The target is the C-terminal domain of a bacterial transcriptional regulatory protein: MAPPSLSVFSCDYLTVDYEKRQVLVDGNEVHLTPMEYKLLLLMIANKGKVLTHNYIVKEVWGYSETGDTKTIRVFMANLRRKIEKNIAKPRFILTEIGVGYRFVDE

The starting binder is an antibody Fv, made of a VH and a VL chain: VH: EVQLQQSGAELVKPGASVKLSCTASGFLVTDYYTHWVKQRPEKGLEWIGRIDVFERDIKYDPKFQDKATITADTSSNTAYLQLSSLTSEDTAVYYCAGERLNSFDYWGQGTTLTVSS VL: DIQMTQSPASLSASVGETVTITCRASGNVGKYVAWYQQKQGKSPQLLVYNANNLADGVPSRFSGSGSGTQYSLKINSLQPEDFGSYYCQHNYGDETTFGGGTKLEIK

In silico complex, binder last:
Amino acid sequence: MAPPSLSVFSCDYLTVDYEKRQVLVDGNEVHLTPMEYKLLLLMIANKGKVLTHNYIVKEVWGYSETGDTKTIRVFMANLRRKIEKNIAKPRFILTEIGVGYRFVDE
Amino acid sequence: EVQLQQSGAELVKPGASVKLSCTASGFLVTDYYTHWVKQRPEKGLEWIGRIDVFERDIKYDPKFQDKATITADTSSNTAYLQLSSLTSEDTAVYYCAGERLNSFDYWGQGTTLTVSS
Amino acid sequence: DIQMTQSPASLSASVGETVTITCRASGNVGKYVAWYQQKQGKSPQLLVYNANNLADGVPSRFSGSGSGTQYSLKINSLQPEDFGSYYCQHNYGDETTFGGGTKLEIK
């Protein structure tokens, strides 16, 4: 898969260095599992768009049964705990109730 | 760290209603199924129902369909169990539980409800 | 409506013994079976999920097994902290049901 057009994504306190596969929150490195990282990249690549569960399953897990709705919610919650400073008021990953998730960089 | 904090003990009269709360921290109420479970010593654990806030879907055990109402408030990250037309049979400890993947991974501390005349 | 018939209802055992608790489902639950431990005055705690997966932090002396309609929880080399109540649960489909519970007492 080709890298994004930029080597680094930066928004507010979140930095993602694609070449180093490194995620920084306020300059501090946070560890993402391979699947969490893949999910974050998918979200950033589609920033502003509401991604449905079905779309996320297909793009992250392909045809795996382990990528069902409950699994996505667990991975999204884990990702939020690692990159959101206030989980009760998410900065980057918003839940669109009944539809899916949206990444915002405003 | 995920925690479910339940409201305090209640002493209520027969015929009244009560609303119990379960506030999540460490995750959003939209990220898990919130279940409610009743426990009387002689009956063990009884599932009441659950809410899927993300899909706006609520399921009840038929025994509780006319007794219980489960709701949630995303702004306070809180799920609720309302019990109506209370009788002595409703005296129990009530737990909320969070379902991760087909099991109840997280449990509140329980709320004791006593229905006494 | 799938019911879980748990046995025995109570069990006396000594430290160091191996005990087995069983649950029979009234229909196929597709491995969606969990086991919980509840100590007196405390909330239940997850031990086993999906029939045979140990929850995080649970000692390896606990194990789950089974398929179809027959499921078991085994506790090897019983320790003092293992005494309490145990519940099986199915979480198949749109509803869930707990077994009747097993009170494990010190002999």

The site spans two kinds of target surface. One is helical and carries the positively charged K70, R73, R80 and R81, with the small hydrophobic V74 and A77 among them. The other is a stretch of strand and loop running from T95 to Y101. Binder residues are marked VH or VL throughout, and residues without that mark belong to the target. Numbering runs sequentially along each chain and follows no antibody scheme.

Every structure and every effect on binding here is computed, not measured. Each variant is built on the best design so far, called the template, and is compared with it.

We begin with F to V at position 54 of VH. This CDR-H2 phenylalanine nestles against the target's H53, R73, T95 and G98 through Y101, and its backbone hydrogen-bonds to that of G98. Is the variant predicted to bind more poorly than the template, or not? It is, by a wide margin, and it has no reliable docked position. Valine is probably too small to cover the surface that the aromatic ring spans.

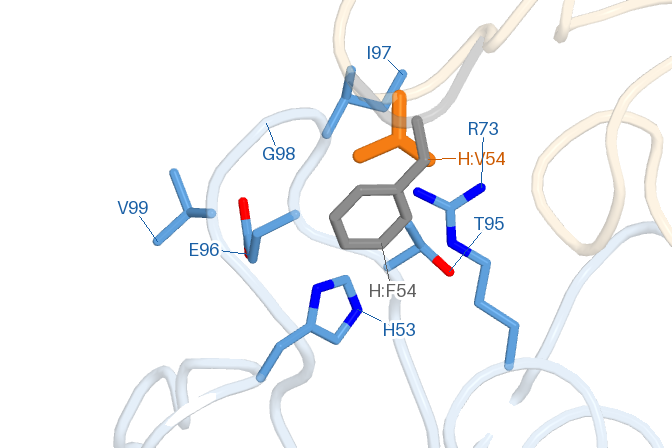
F to V at VH position 54, with the old side chain in gray, the new one in orange and target residues, including H53, R73, T95 and G98, in blue. These views use one predicted model apiece and draw its polar contacts as dashes; some don't hold up in repeat predictions, and the text doesn't count them.

The next variant combines L to W at position 28 with E to D at position 55, both in VH. The leucine rests against R80, I87 and A88, while the glutamate forms a salt bridge with R73. Would the pair be expected to raise or lower binding? Lower it, most likely, and the placement of the binder becomes uncertain. Tryptophan may be too bulky, or aspartate too short, but the two effects cannot be separated.

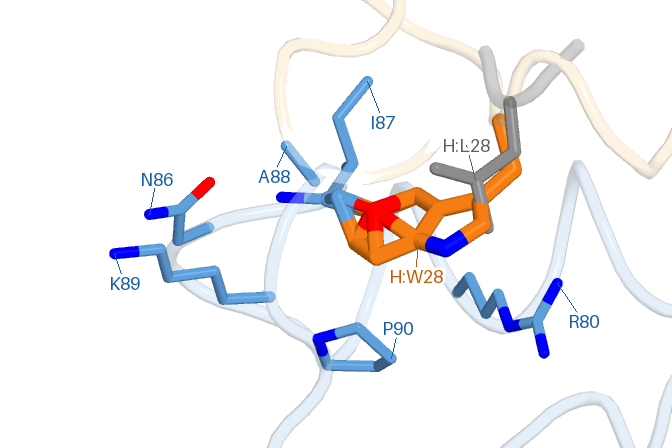
L to W at VH position 28, beside the target's R80, I87, A88 and P90.

VH D52 also forms a salt bridge with R73. Could D to N at position 52 boost binding? No, predicted binding falls sharply, and no trustworthy pose emerges. Asparagine has nearly the shape of aspartate without its charge, which suggests that the charge is what counts next to this arginine.

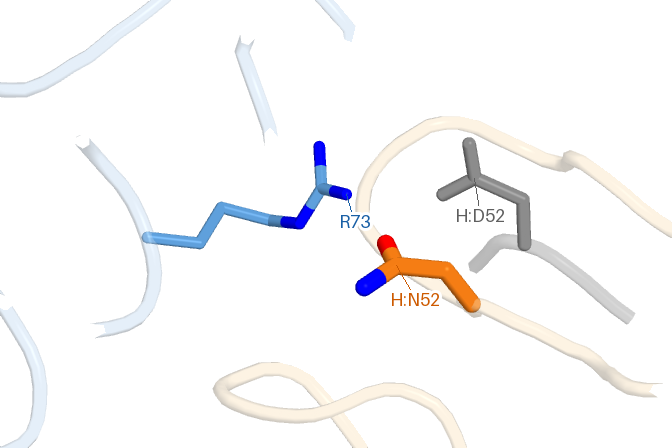
D to N at VH position 52, beside the target's R73.

E to I at position 55 of VH replaces the other salt-bridge partner of R73 with a hydrophobic residue. Would that be a gain or a loss? A large predicted loss, with the binding geometry left unresolved. Isoleucine can neither balance a positive charge nor hydrogen-bond through its side chain, so it is probably a poor match for this polar spot.

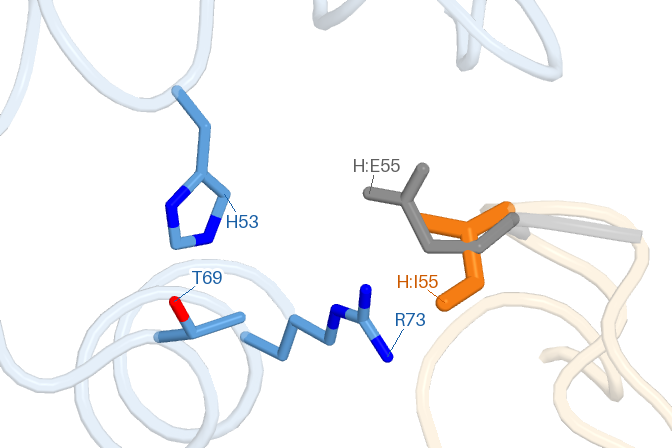
E to I at VH position 55, with the target's H53, T69 and R73.

Now take D to S at position 52 of VH, which puts a small hydroxyl group where the carboxylate meets R73. Should we expect this variant to bind less well than the template? Yes, far less well, and again it cannot be placed with confidence. Together with the asparagine result, this implies that polarity alone does not replace the salt bridge.

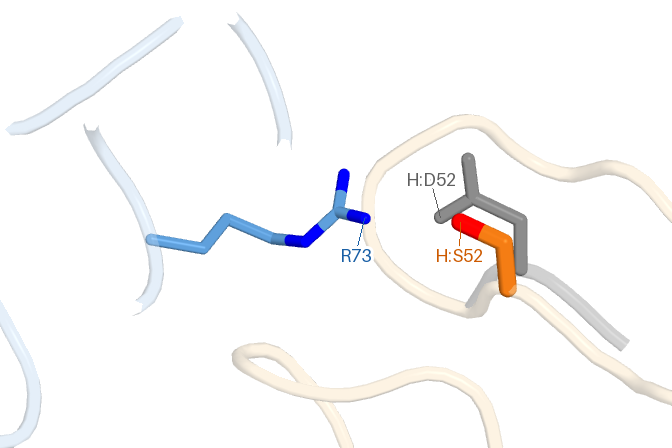
D to S at VH position 52, next to the target's R73.

Another variant pairs L to W at position 28 with F to I at position 54, both in VH. The leucine touches R80, I87 and A88, and the phenylalanine lies against R73 and the region around G98. Would binding be expected to rise or fall? It most likely falls a long way, and there is no dependable pose to inspect. Loss of the ring is a plausible cause, given the valine result, although the tryptophan may contribute.

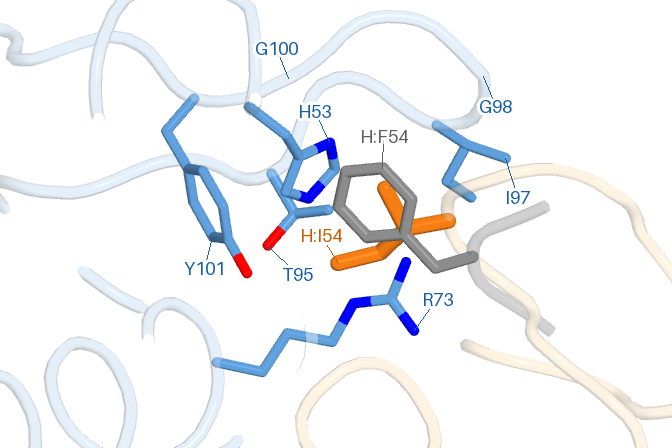
F to I at VH position 54, among the target's H53, R73, T95, G98 and Y101.

Next come G to P at position 26 and V to F at position 53, again in VH. The glycine backbone hydrogen-bonds to R81, and the valine only grazes I97. Could these substitutions strengthen binding? No, modelled binding weakens, and the arrangement of the complex is uncertain. Proline may restrict a backbone that needs glycine's freedom, or phenylalanine may crowd its neighbours; neither is tested alone.

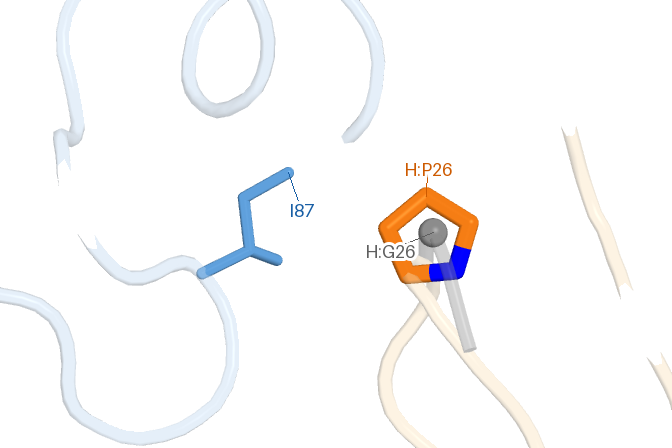
G to P at VH position 26, with the target's I87.

Over in VL, one variant makes Y to D at position 92 and G to D at position 93. Neither of the original CDR-L3 residues has a consistent contact with the target. Is this a gain or a loss for binding? A predicted gain, and both substitutions enter the template. VL D93 forms a salt bridge with K70, while VL D92 still has no lasting contact. The new charge pair is the likeliest explanation, as it adds to the bonds that VH E99 and VH N102 make with that lysine. Since the two aspartates arrive together, though, neither can take sole credit.

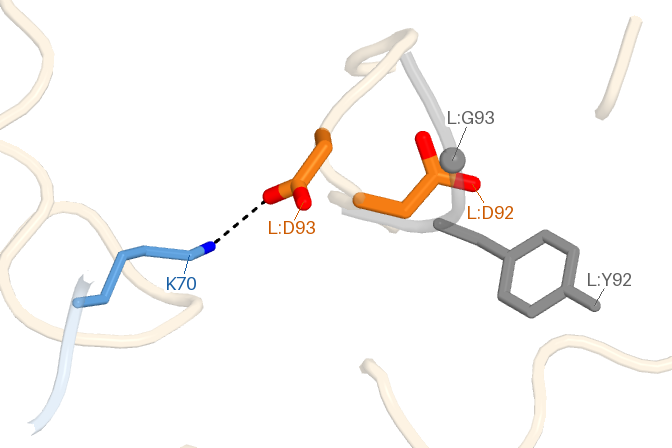
Y to D at VL position 92 and G to D at VL position 93, with the target's K70.

On this new template, F to G at position 54 of VH removes the whole side chain that lies against H53, R73, T95 and their neighbours. Is the result predicted to be a weaker binder? Yes, a much weaker one. The backbone hydrogen bond to G98 survives, but the ring's packing is gone, and VH D31 loses its contact with A77. The backbone bond apparently cannot carry this position by itself.

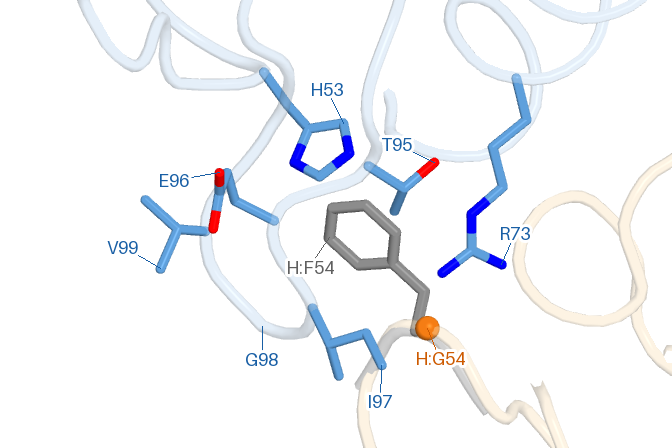
F to G at VH position 54, with the target's H53, R73 and T95 through V99.

In CDR-H3, VH L101 leans on K70 and V74. Would L to G at position 101 be expected to raise or lower binding? Lower it, most likely. Glycine only brushes those two residues, and VH R100 now sits near R81, bringing two positive charges together. Lost hydrophobic packing probably explains the drop, perhaps along with repulsion in a more flexible loop.

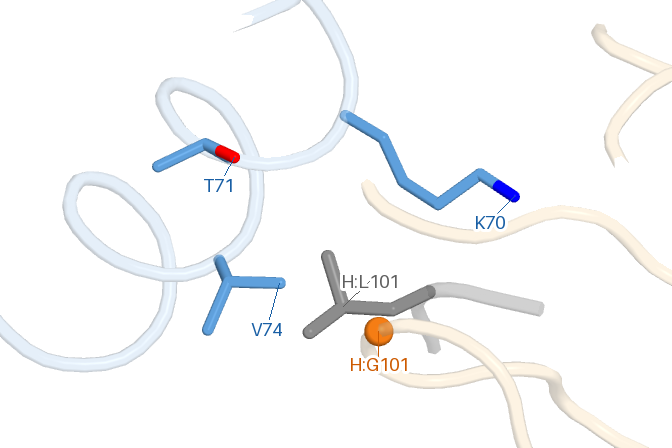
L to G at VH position 101, beside the target's K70, T71 and V74.

F to Y at position 54 of VH adds a hydroxyl group to the ring that contacts H53, R73, T95 and G98 through Y101. Could it boost binding? Yes, predicted binding improves, and the tyrosine is carried forward. It sits against R73, T95, I97 and G98, keeps the backbone bond to G98, and adds a hydrogen bond to the backbone of G100. Elsewhere, VH V2 comes into contact with R81. The benefit probably comes from keeping the aromatic surface while adding a polar anchor.

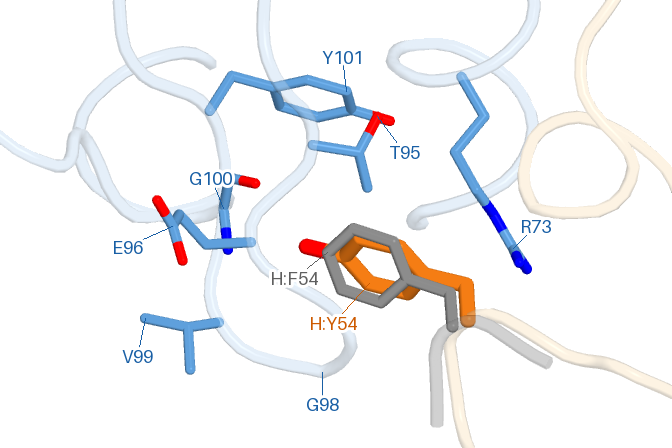
F to Y at VH position 54, among the target's R73, T95, G98, G100 and Y101.

Y to F at position 33 of VH takes the hydroxyl off a CDR-H1 ring that rests on K70. Would that be a gain or a loss? A predicted loss. The phenylalanine still rests on K70, so the contacts do not explain the difference.

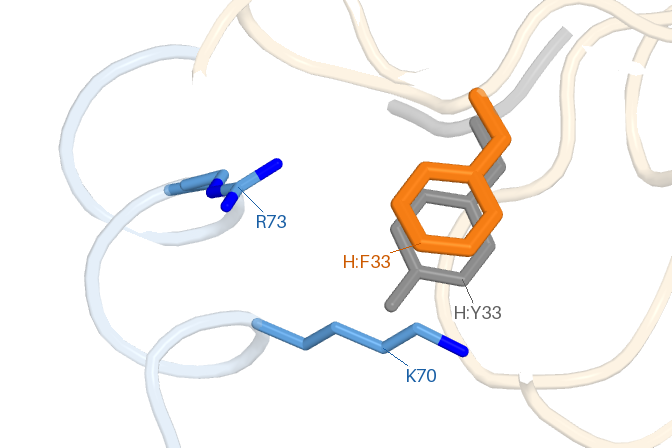
Y to F at VH position 33, beside the target's K70 and R73.

VH D31 touches A77 and forms a salt bridge with R80. D to E at position 31 keeps the charge and lengthens the side chain by one carbon. Is this variant expected to bind more poorly than the template? Yes, much more poorly. Glutamate keeps both contacts, but VH Y32 loses its packing against V74 and A77, and VH V2 parts from R81. The longer side chain may preserve its salt bridge at the cost of nudging the surrounding loop away from the helix.

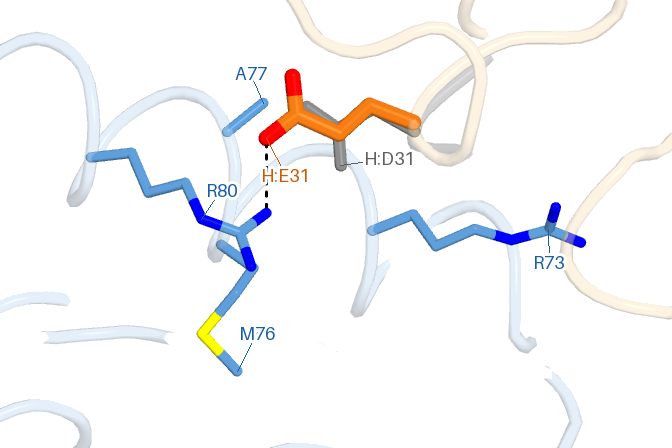
D to E at VH position 31, with the target's R73, M76, A77 and R80.

Now consider D to I at position 52 together with Y to R at position 54, both in VH. The aspartate pairs with R73, and the tyrosine lies against that same arginine while bonding to G98 and G100. Should we expect binding to go up or down? Down, and steeply, with no convincing pose. Removing an acid and adding a positive charge near R73 is probably unfavourable, as is losing the ring, but each substitution's share is unknown.

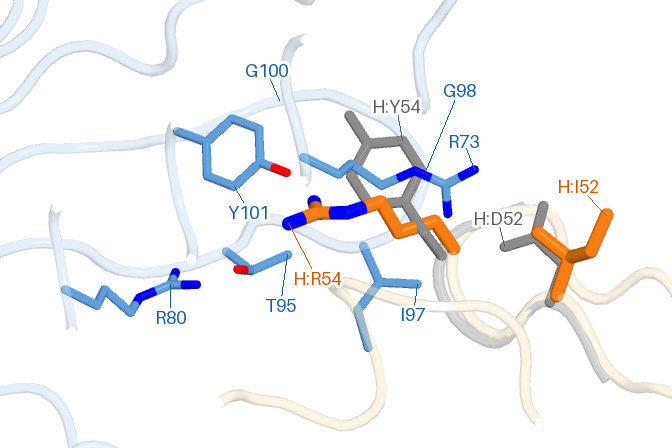
D to I at VH position 52 and Y to R at VH position 54, with target residues including R73, T95, G98 and Y101.

Y to P at position 33 of VH swaps the ring resting on K70 for a compact residue that constrains the backbone. Could this improve binding? Yes, it is predicted to, and the proline joins the template. It makes only glancing contact with R73, but VH Y54 gains a contact with T69, and VH R56 gains a hydrogen bond to the backbone of I97. The effect looks indirect, with proline perhaps helping the neighbouring CDR-H2 settle onto the target. An aromatic ring is evidently not required here, even though tyrosine fares better than phenylalanine.

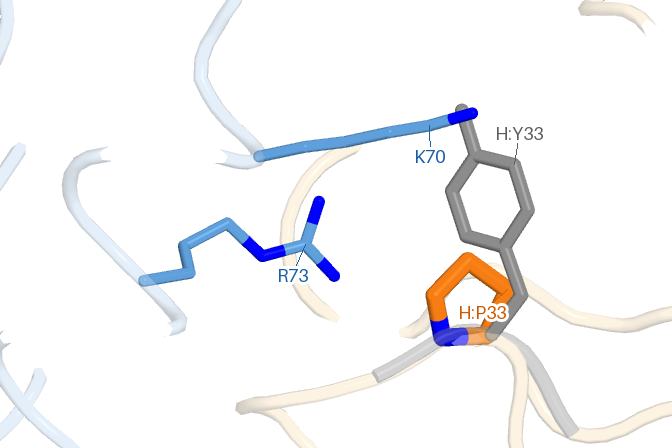
Y to P at VH position 33, next to the target's K70 and R73.

Y to K at position 32 of VL alters a CDR-L1 residue that has no stable contact with the target. Is that a gain or a loss? Neither: predicted binding is about the same, and the template stays as it is. The lysine finds no steady partner either, and probably lies too far away for its charge to matter.

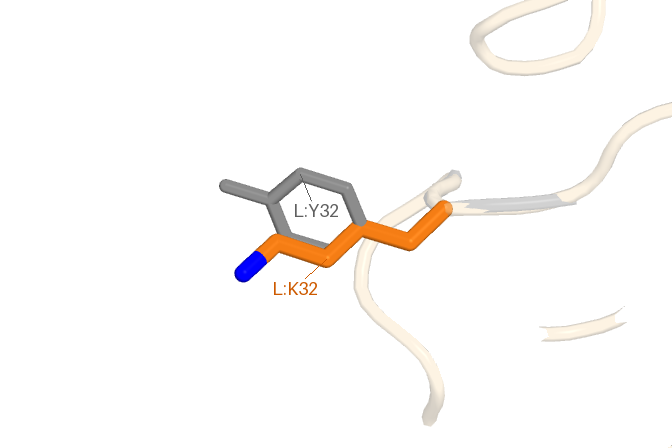
Y to K at VL position 32, with no target residue close enough to show.

Its neighbour VL K31 is likewise without a regular contact on the target. Does K to N at position 31 give a weaker predicted binder? No, a comparable one, and the substitution is not kept. The asparagine stays out of the interface, and a new contact between VH E1 and R81 makes no evident difference.

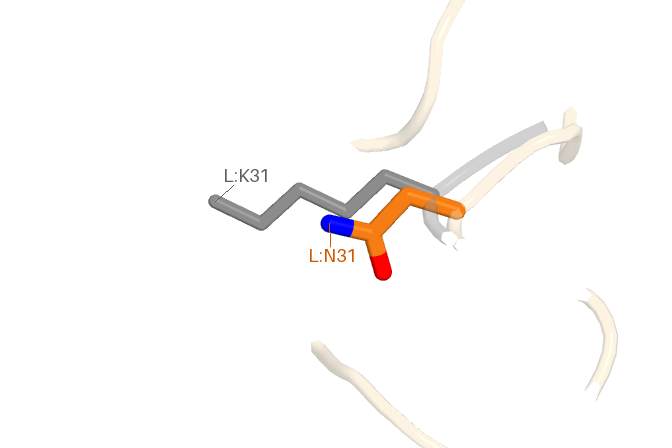
K to N at VL position 31, with no target residue near enough to draw.

The best design overall therefore carries Y to P at position 33 and F to Y at position 54 in VH, along with Y to D at position 92 and G to D at position 93 in VL. It is predicted to bind far better than the starting design, and its interface is modelled with confidence.

Its sequence is: VH: EVQLQQSGAELVKPGASVKLSCTASGFLVTDYPTHWVKQRPEKGLEWIGRIDVYERDIKYDPKFQDKATITADTSSNTAYLQLSSLTSEDTAVYYCAGERLNSFDYWGQGTTLTVSS VL: DIQMTQSPASLSASVGETVTITCRASGNVGKYVAWYQQKQGKSPQLLVYNANNLADGVPSRFSGSGSGTQYSLKINSLQPEDFGSYYCQHNDDDETTFGGGTKLEIK

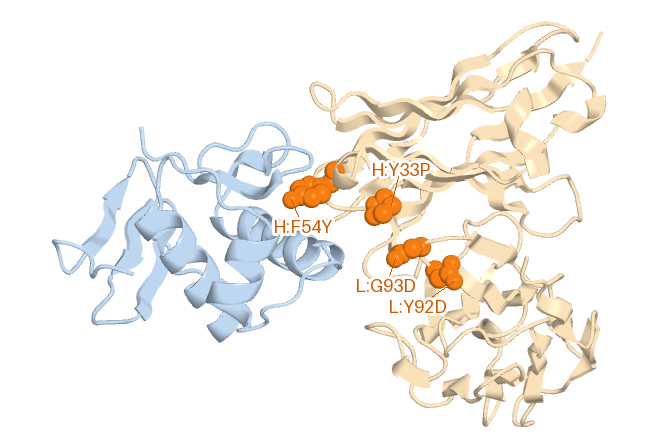
The whole final complex, with the target in pale blue, the binder in pale orange and the side chains that differ from the start as orange spheres.

So what does this target want from a binder? The predictions favour well-placed acids facing its basic residues. VH D52 pairs with R73, VH D31 with R80, and both VH E99 and VL D93 with K70. Glutamate is also favoured at VH position 55, where it starts out paired with R73 and ends up hydrogen-bonded to T69.

They also favour an aromatic ring at VH position 54, with tyrosine the best of those tried, probably because it both covers the surface by R73 and T95 and bonds to the backbone of G100. VH L101 and VH Y32 supply hydrophobic packing around V74, and VH L28 does the same near I87 and A88. Proline suits VH position 33, apparently through its effect on nearby residues.

The changes to avoid, by these predictions, are removing the acids at VH positions 52 and 55, lengthening the one at VH position 31, giving up the ring at VH position 54, and stripping the side chain from VH position 101. The substitutions tried at VL positions 31 and 32, away from the interface, make little difference either way.